The starting design is a 64-residue minibinder with three helices, set against a PD-(D/E)XK endonuclease-like domain-containing protein from Candidatus Hadarchaeia. Every structure and binding effect described here is a computed estimate, not a measurement.

Target sequence: MKTISISVTELQSVLDCPLCFWLAERIGPAPSIIAGITSQMDSVIKGYMKKFIGKSELPRWFPVNGKFLDVGQTLTATDPRSGVTLRGKLDALILTPDGKYHIIDYKTGRPQPQIPQYYQMQLDGYAYLLESNGYKPVAGGYLLYFTPEPGDISEKCFPFKITAVPARTNPNRVLPVLARARKILEQETPPPRSEDCEMCIWLEQVGRALTK

Starting binder sequence: SRVERLVEILEEQGDESFEEYFAEIVELIKEAKNTDDPEKKKELAEQIDEQAGFILRMLDLLFN

Folding the sequences together gives this model.
């Protein structure tokens, strides 16, 4: 059986459009010109938070109090039924005194009224990875948003608001997605797109125009 | 060339609001048309070529 490995960030795309997922896995990531302010912000946040590794004294605005664990390596777990390996790297993991693990995932956007499916699937994937690697039980997690806010830039600093959004996790939601991913990636020819996938519709239109 | 033809198609579409996946190449094409700096034009052309090649590889999988 061919080895298939996918990232936690790909899980939702398996459901959103099989053709997009198939293309991305065969070609690799789209080229990116220059990391924007969000990529630089991600590095700064992660750099600041590294100071707390191994410590239980966290900033007061942190949504949960416990030991900040070192999760600097990529976790993997293989589903024996599908033979698909999931991989991912967490932003942060907190072990509370009651022995439970809490996922912290940093976001540089704005919180939404409902947690997007993409983020929920990502958190479910992290929960699957953690429990498969002995970090259990997982109590859930938080999306920790760093949002630019209007304010006075009087000290040559741009203000950001930090908002913690609690989220439940369910690692079992990952398993049927992994099975579907295997079926899609075993195809040597392009799978059908989802009916309303704008990217794939655009690709078809452009492809027709290029042939003439 | 196929890259040149792809760029022509993208210019005809202008600003696209439906797919963020291709917003970057559209913005590069617009910037290349709006600058007179030869060094900047060269940098933009290389970036456009790289992104166009990625799109063409996707199309090759779909149609060939």

The binder covers a largely nonpolar surface. From its first helix, R5 and I9 rest on target L210, while L10 and Q13 meet target W202. In the following loop, F18 and E19 touch target E198 and M199, respectively. The second helix sets F22 against target M199, W202 and L203, and E24 and L28 against I33 in a target loop. The third helix lays F54 along that loop near P31, then carries M58, L59, L61, L62 and F63 onto the target helices bearing L23, I27 and L203.

Each variant is made from, and compared with, the best design so far, called the current lead. At the outset, this is the starting design.

After L10W and Q13K in the first helix, predicted binding is greatly reduced. Both original residues touch target W202, and Q13 also hydrogen-bonds to it. The variant has no reliable placement on the target, so its contacts cannot be read. A bulky ring and a new charge may be hard to fit beside the target tryptophan.

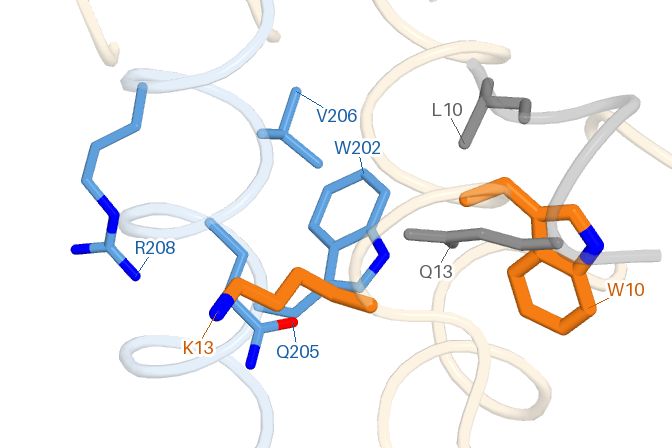
Q13K and L10W overlaid on the earlier pose near target W202 and V206, with old side chains gray, new ones orange and target residues blue. Dashes in these pictures mark polar contacts in a single prediction; only those that persist from model to model count as bonds in the text.

With F22L and F54M, modelled binding worsens sharply. Binder F22 normally covers target M199, W202 and L203, and binder F54 covers target I27 and P29 to P31. Without these rings, no dependable pose emerges. Both replacements are hydrophobic, which suggests that broad aromatic shape matters at one site or both.

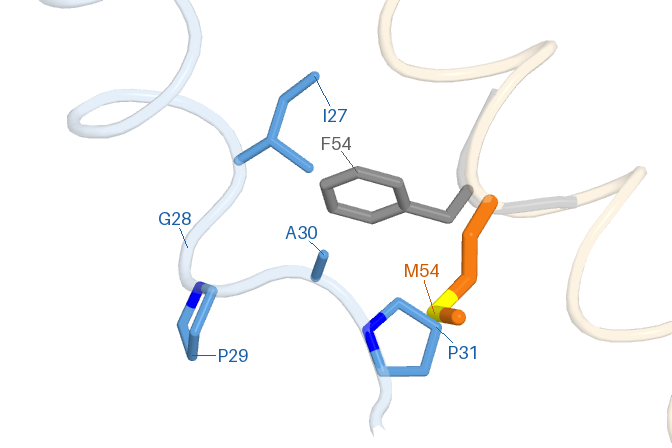
F54M overlaid on the earlier pose beside target I27 through P31.

The R5F and Y21M variant shows much weaker predicted binding. In the current lead, R5 lies on target L210, while Y21 in the second helix only grazes target M199. The variant cannot be placed with confidence, and these modest original contacts do not explain so large a loss.

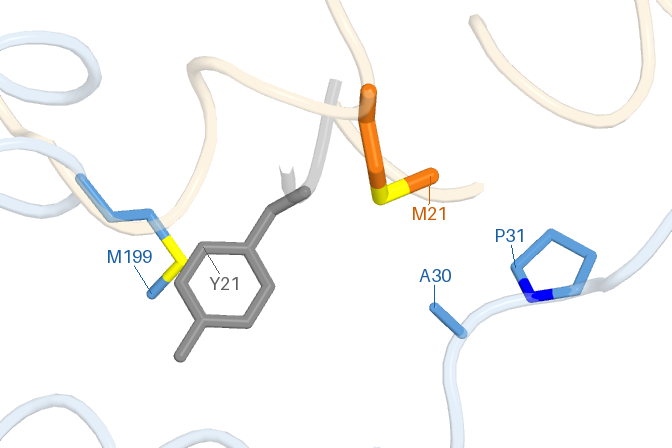
Y21M overlaid on the earlier pose near target A30, P31 and M199.

After E16D and E24L, binding is tentatively predicted to be unchanged. Binder loop position 16 has no lasting contact either way. Leucine at 24 still touches target I33 but cannot make glutamate's hydrogen bond to its backbone. Elsewhere, binder Q51 gains a hydrogen bond to the target P31 backbone, binder E20 approaches the like-charged target E198, and binder Q13 and E19 lose packing. Gains and losses may cancel, and neither edit is kept.

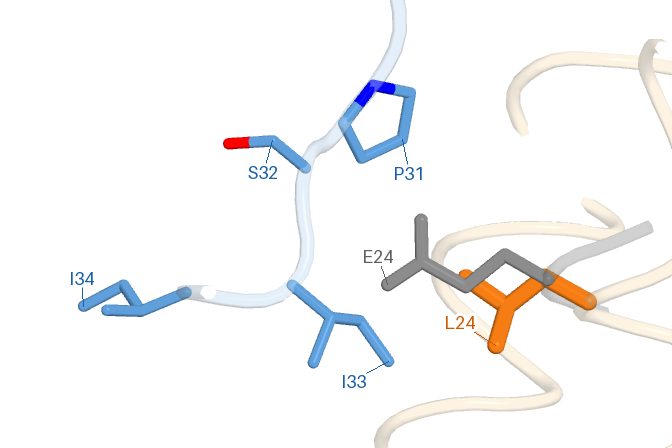
E24L beside target S32, I33 and I34.

With R5W and L10F, expected binding falls steeply. The original first-helix side chains lean on target L210 and W202, respectively, but the variant's position is uncertain. Both sites have now received aromatic rings in two unfavorable pairs each, hinting that this helix face does not readily take extra bulk.

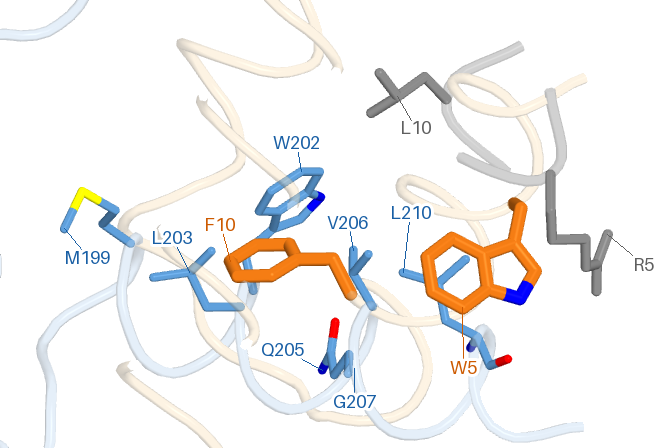
R5W and L10F overlaid on the earlier pose near target W202, V206 and L210.

The E19W and Q47L variant shows greatly reduced binding in the prediction. Binder E19 had touched target M199, and Q47 in the third helix had touched target I33. Hydrophobic replacements might seem to suit such partners, yet no trustworthy pose results. Matching polarity alone is apparently not enough.

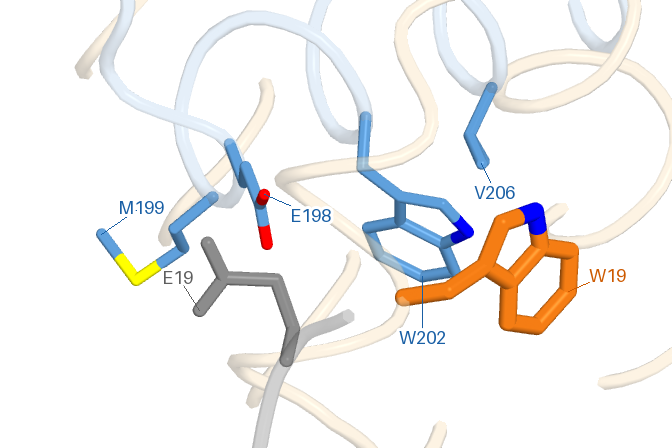
E19W overlaid on the earlier pose near target E198, M199 and W202.

After L6R and F54A, computed binding is far weaker, with no well-defined pose. Binder L6 only brushes target V206 and L210, though a charge there could disturb the binder's own helix packing. Alanine at 54 removes the ring that lay on target I27 and the adjoining loop. Either edit could be responsible.

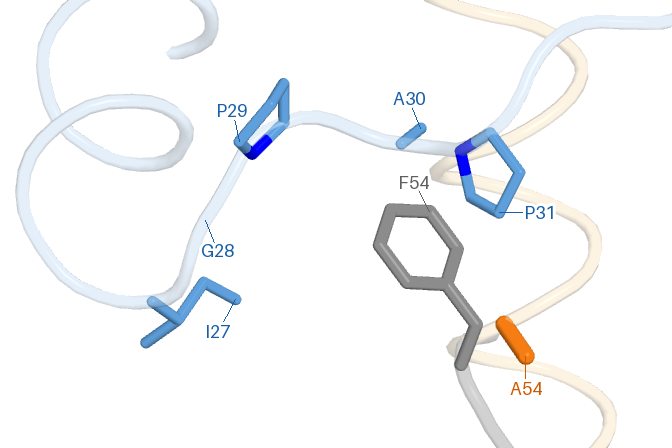
F54A beside target I27, P29, A30 and P31.

With M58P and F63Y, predicted binding worsens. Binder M58 had rested on target I27 and L203, and binder F63 on target E204 and G207. The binder now sits differently, with P58 against target L15 and V177 and Y63 lacking a steady partner. Proline has no backbone hydrogen to donate and may distort the third helix.

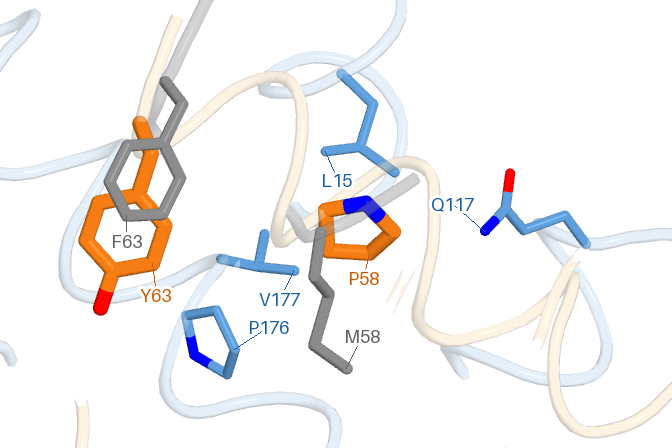
M58P and F63Y near target L15 and V177, with the earlier binder overlaid on the variant's pose.

The F18W and L28V variant shows much poorer modelled binding. It enlarges the loop residue touching target E198 and shortens a second-helix residue touching target I33. No convincing complex is found. Crowding in the loop is one possible cause, and valine's shorter reach and weaker preference for helices is another.

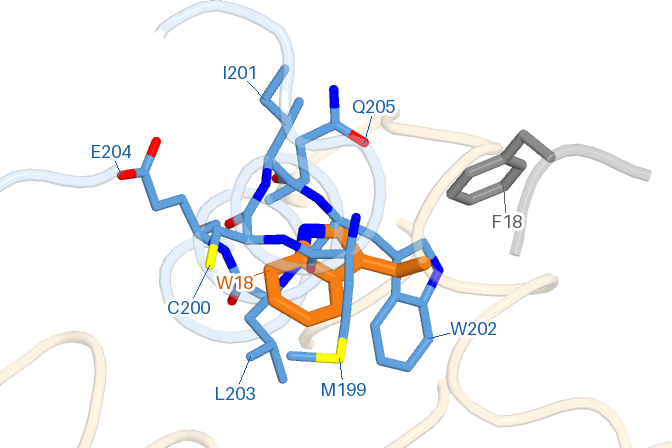
F18W overlaid on the earlier pose near target M199, W202 and Q205.

After L28V and R57F, predicted binding is greatly reduced, and the placement is again unreliable. Binder R57, in the third helix, has only glancing contact with target I27. The recurrence of L28V casts suspicion on shortening the side chain that meets target I33, although that edit is not tested alone.

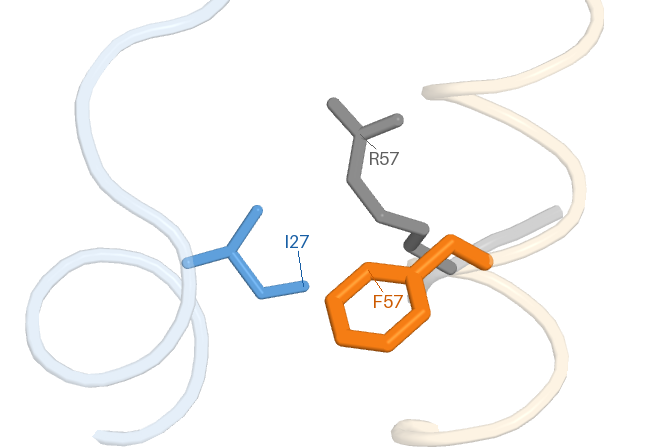
R57F overlaid on the earlier pose beside target I27.

With F22M and L62V, computed binding worsens greatly, leaving no credible pose. Binder F22 again gives up its ring over target M199, W202 and L203. Near the end of the third helix, valine shortens a side chain that reached target L19, L23, P190 and L203. Both edits plausibly thin out the hydrophobic packing.

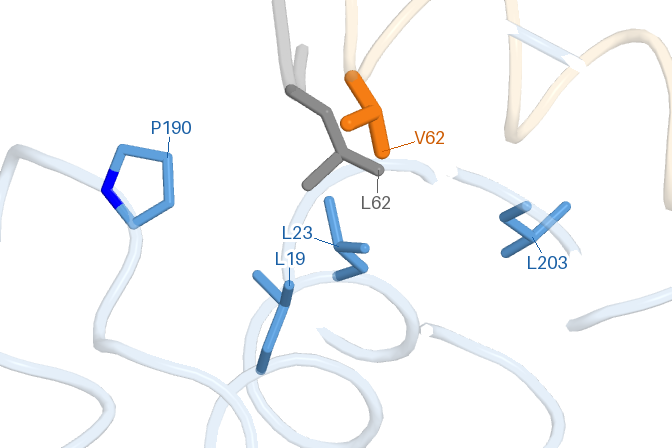
L62V among target L19, L23, P190 and L203.

The F54Y and L62I variant shows improved predicted binding and replaces the starting design as the current lead. Tyrosine keeps the ring's contacts with target I27, P29, A30 and P31, and adds hydrogen bonds to the backbone of target G28 and A30. Loops often leave backbone groups free to accept or donate such bonds, so a ring tipped with a hydroxyl seems well matched here.

Binder I62 keeps target L19, L23 and L203 but loses P190. Elsewhere, binder E24 reaches target I34, binder M58 reaches target L23, and binder Q51 hydrogen-bonds to the target P31 backbone. The tyrosine offers the more obvious explanation, but the two edits cannot be separated.

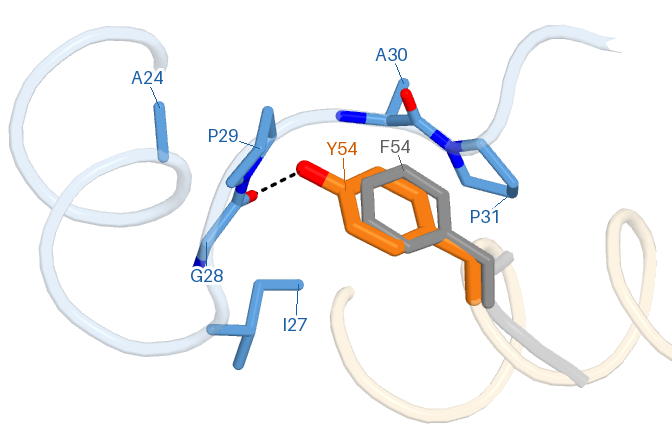
F54Y beside target I27, G28, P29, A30 and P31.

After Q51W and F63Y in the third helix, expected binding is about the same. Tryptophan at 51 gives up the hydrogen bond to target P31 but lies against both A30 and P31. Tyrosine at 63 loses target G207 and only skims E204, while binder I62 loses target L203. The added ring surface may offset these losses. Neither edit is carried forward.

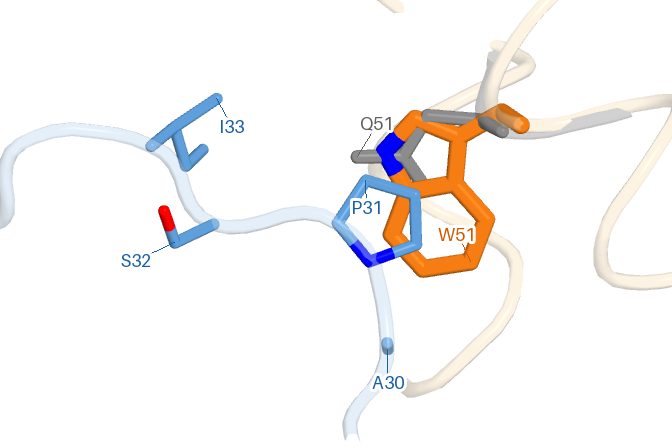
Q51W beside target A30, P31 and I33.

With F18A and E19P, modelled binding improves. In the current lead's loop, F18 now touches target W202, and E19 sits against the similarly negative target E198. Alanine retains the W202 contact, while proline settles onto target M199 and W202. Relief of charge repulsion and a stiffer loop may both help, even though binder Q51 loses its hydrogen bond to target P31. Both edits join the current lead.

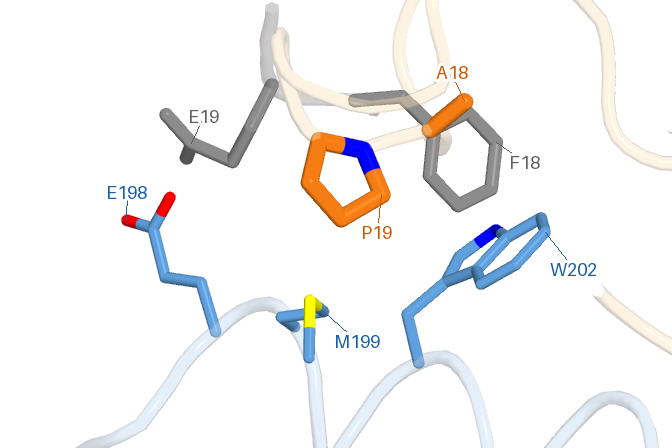
E19P and F18A beside target E198, M199 and W202.

The Y21F and M58A variant shows reduced predicted binding and is set aside. Binder Y21 has by now come to rest on target M199, whereas phenylalanine touches target A30 instead. Binder M58 spans target L23, I27 and L203, but alanine reaches only L23. Losing that bridge between target helices is a plausible cost, alongside the shift at 21.

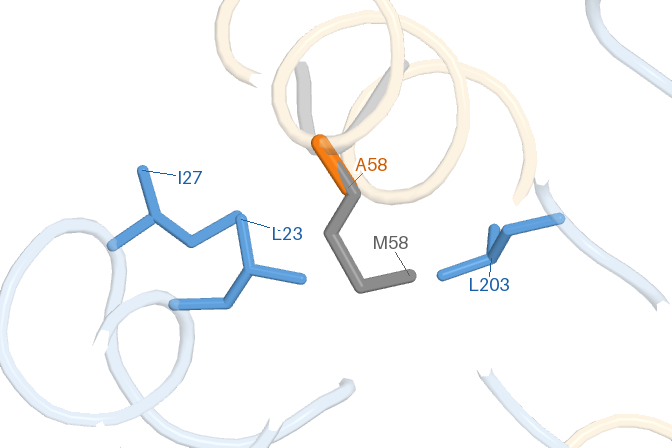
M58A among target L23, I27 and L203.

After M58V and I62H, computed binding is greatly reduced. Valine keeps target I27 and L203 but misses L23. Histidine keeps target L19 and hydrogen-bonds to target E204, yet leaves L23 and L203. Binder I55 also loses target W202. The new polar bond apparently cannot repay the lost hydrophobic packing, and the current lead stays.

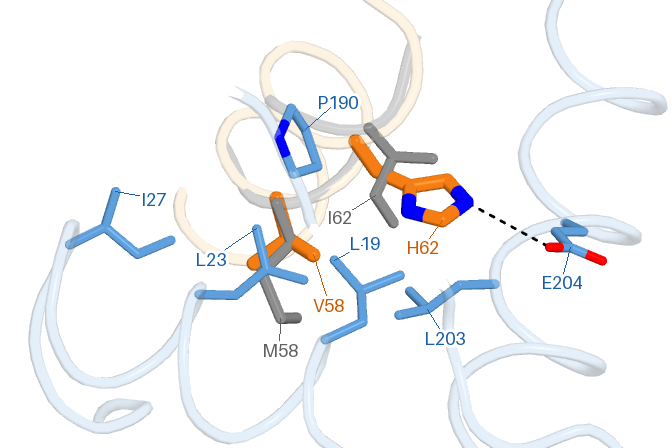
I62H and M58V among target L19, L23, I27, L203 and E204.

With Q13M and S17G, predicted binding improves. Methionine trades glutamine's hydrogen bond to target W202 for packing against W202 and V206, a nonpolar patch that seems to suit a flexible, uncharged chain. Binder loop position 17 only grazes W202 before and after, so any benefit from glycine may come through loop shape.

Binder Q51 regains its bond to target P31, and binder Y54 adds packing on target G28. In exchange, binder L10 leaves target W202, and target I33 loses its hydrogen bond from binder E24 and its contact with binder Q47. Both edits enter the current lead.

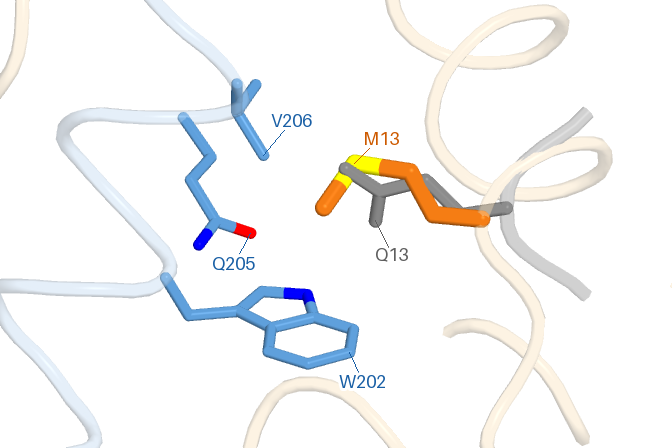
Q13M beside target W202, Q205 and V206.

The P19N and L56V variant shows weaker modelled binding and is not kept. Proline touches target E198, M199 and W202, while asparagine retains only W202. Position 56 in the third helix loses a faint contact with target L210. Binder M13 and A18 also lose their packing, which suggests that proline helps organize its neighbors. New hydrogen bonds from the binder's G17 backbone to target W202 and from binder E24 to target S32 do not appear to compensate, nor does binder L10's return to W202.

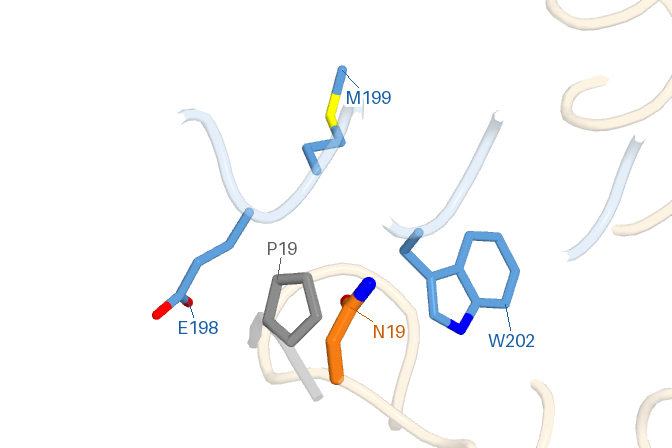
P19N beside target E198, M199 and W202.

The best design overall carries Q13M, S17G, F18A, E19P, F54Y and L62I. It is predicted to bind far better than the starting design, and its interface is modelled with confidence.

Final binder sequence: SRVERLVEILEEMGDEGAPEYFAEIVELIKEAKNTDDPEKKKELAEQIDEQAGYILRMLDLIFN

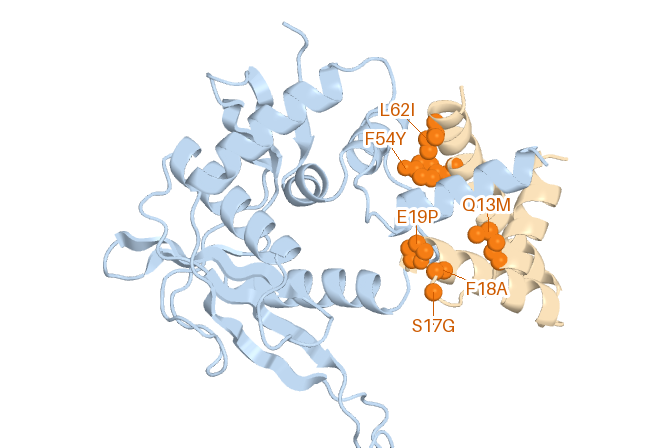
The whole final complex, with the target pale blue, the binder pale orange and side chains that differ from the start as orange spheres.

For this target, the predictions favor close nonpolar packing around target M199, W202, L203 and V206. The binder supplies it with an aromatic ring at 22, a flexible hydrophobic chain at 13 and a compact loop with alanine at 18 and proline at 19. Along the target loop from G28 to I34, they favor packing combined with hydrogen bonds to the backbone, provided by tyrosine at 54 and glutamines at 47 and 51, while leucine at 28 covers target I33. Around target L19, L23, I27 and L203, they favor a long hydrophobic side chain at binder position 58 and isoleucine or leucine at 62.

The same predictions argue against removing the binder's rings at 22 or 54, adding aromatic bulk at 5, 10, 18 or 19, shortening 28, 58 or 62, or placing proline within the third helix. They also lean against a negative charge beside target E198 and against polar side chains that displace hydrophobic packing. Because all edits come in pairs, these preferences are inferences, firmest where several variants agree.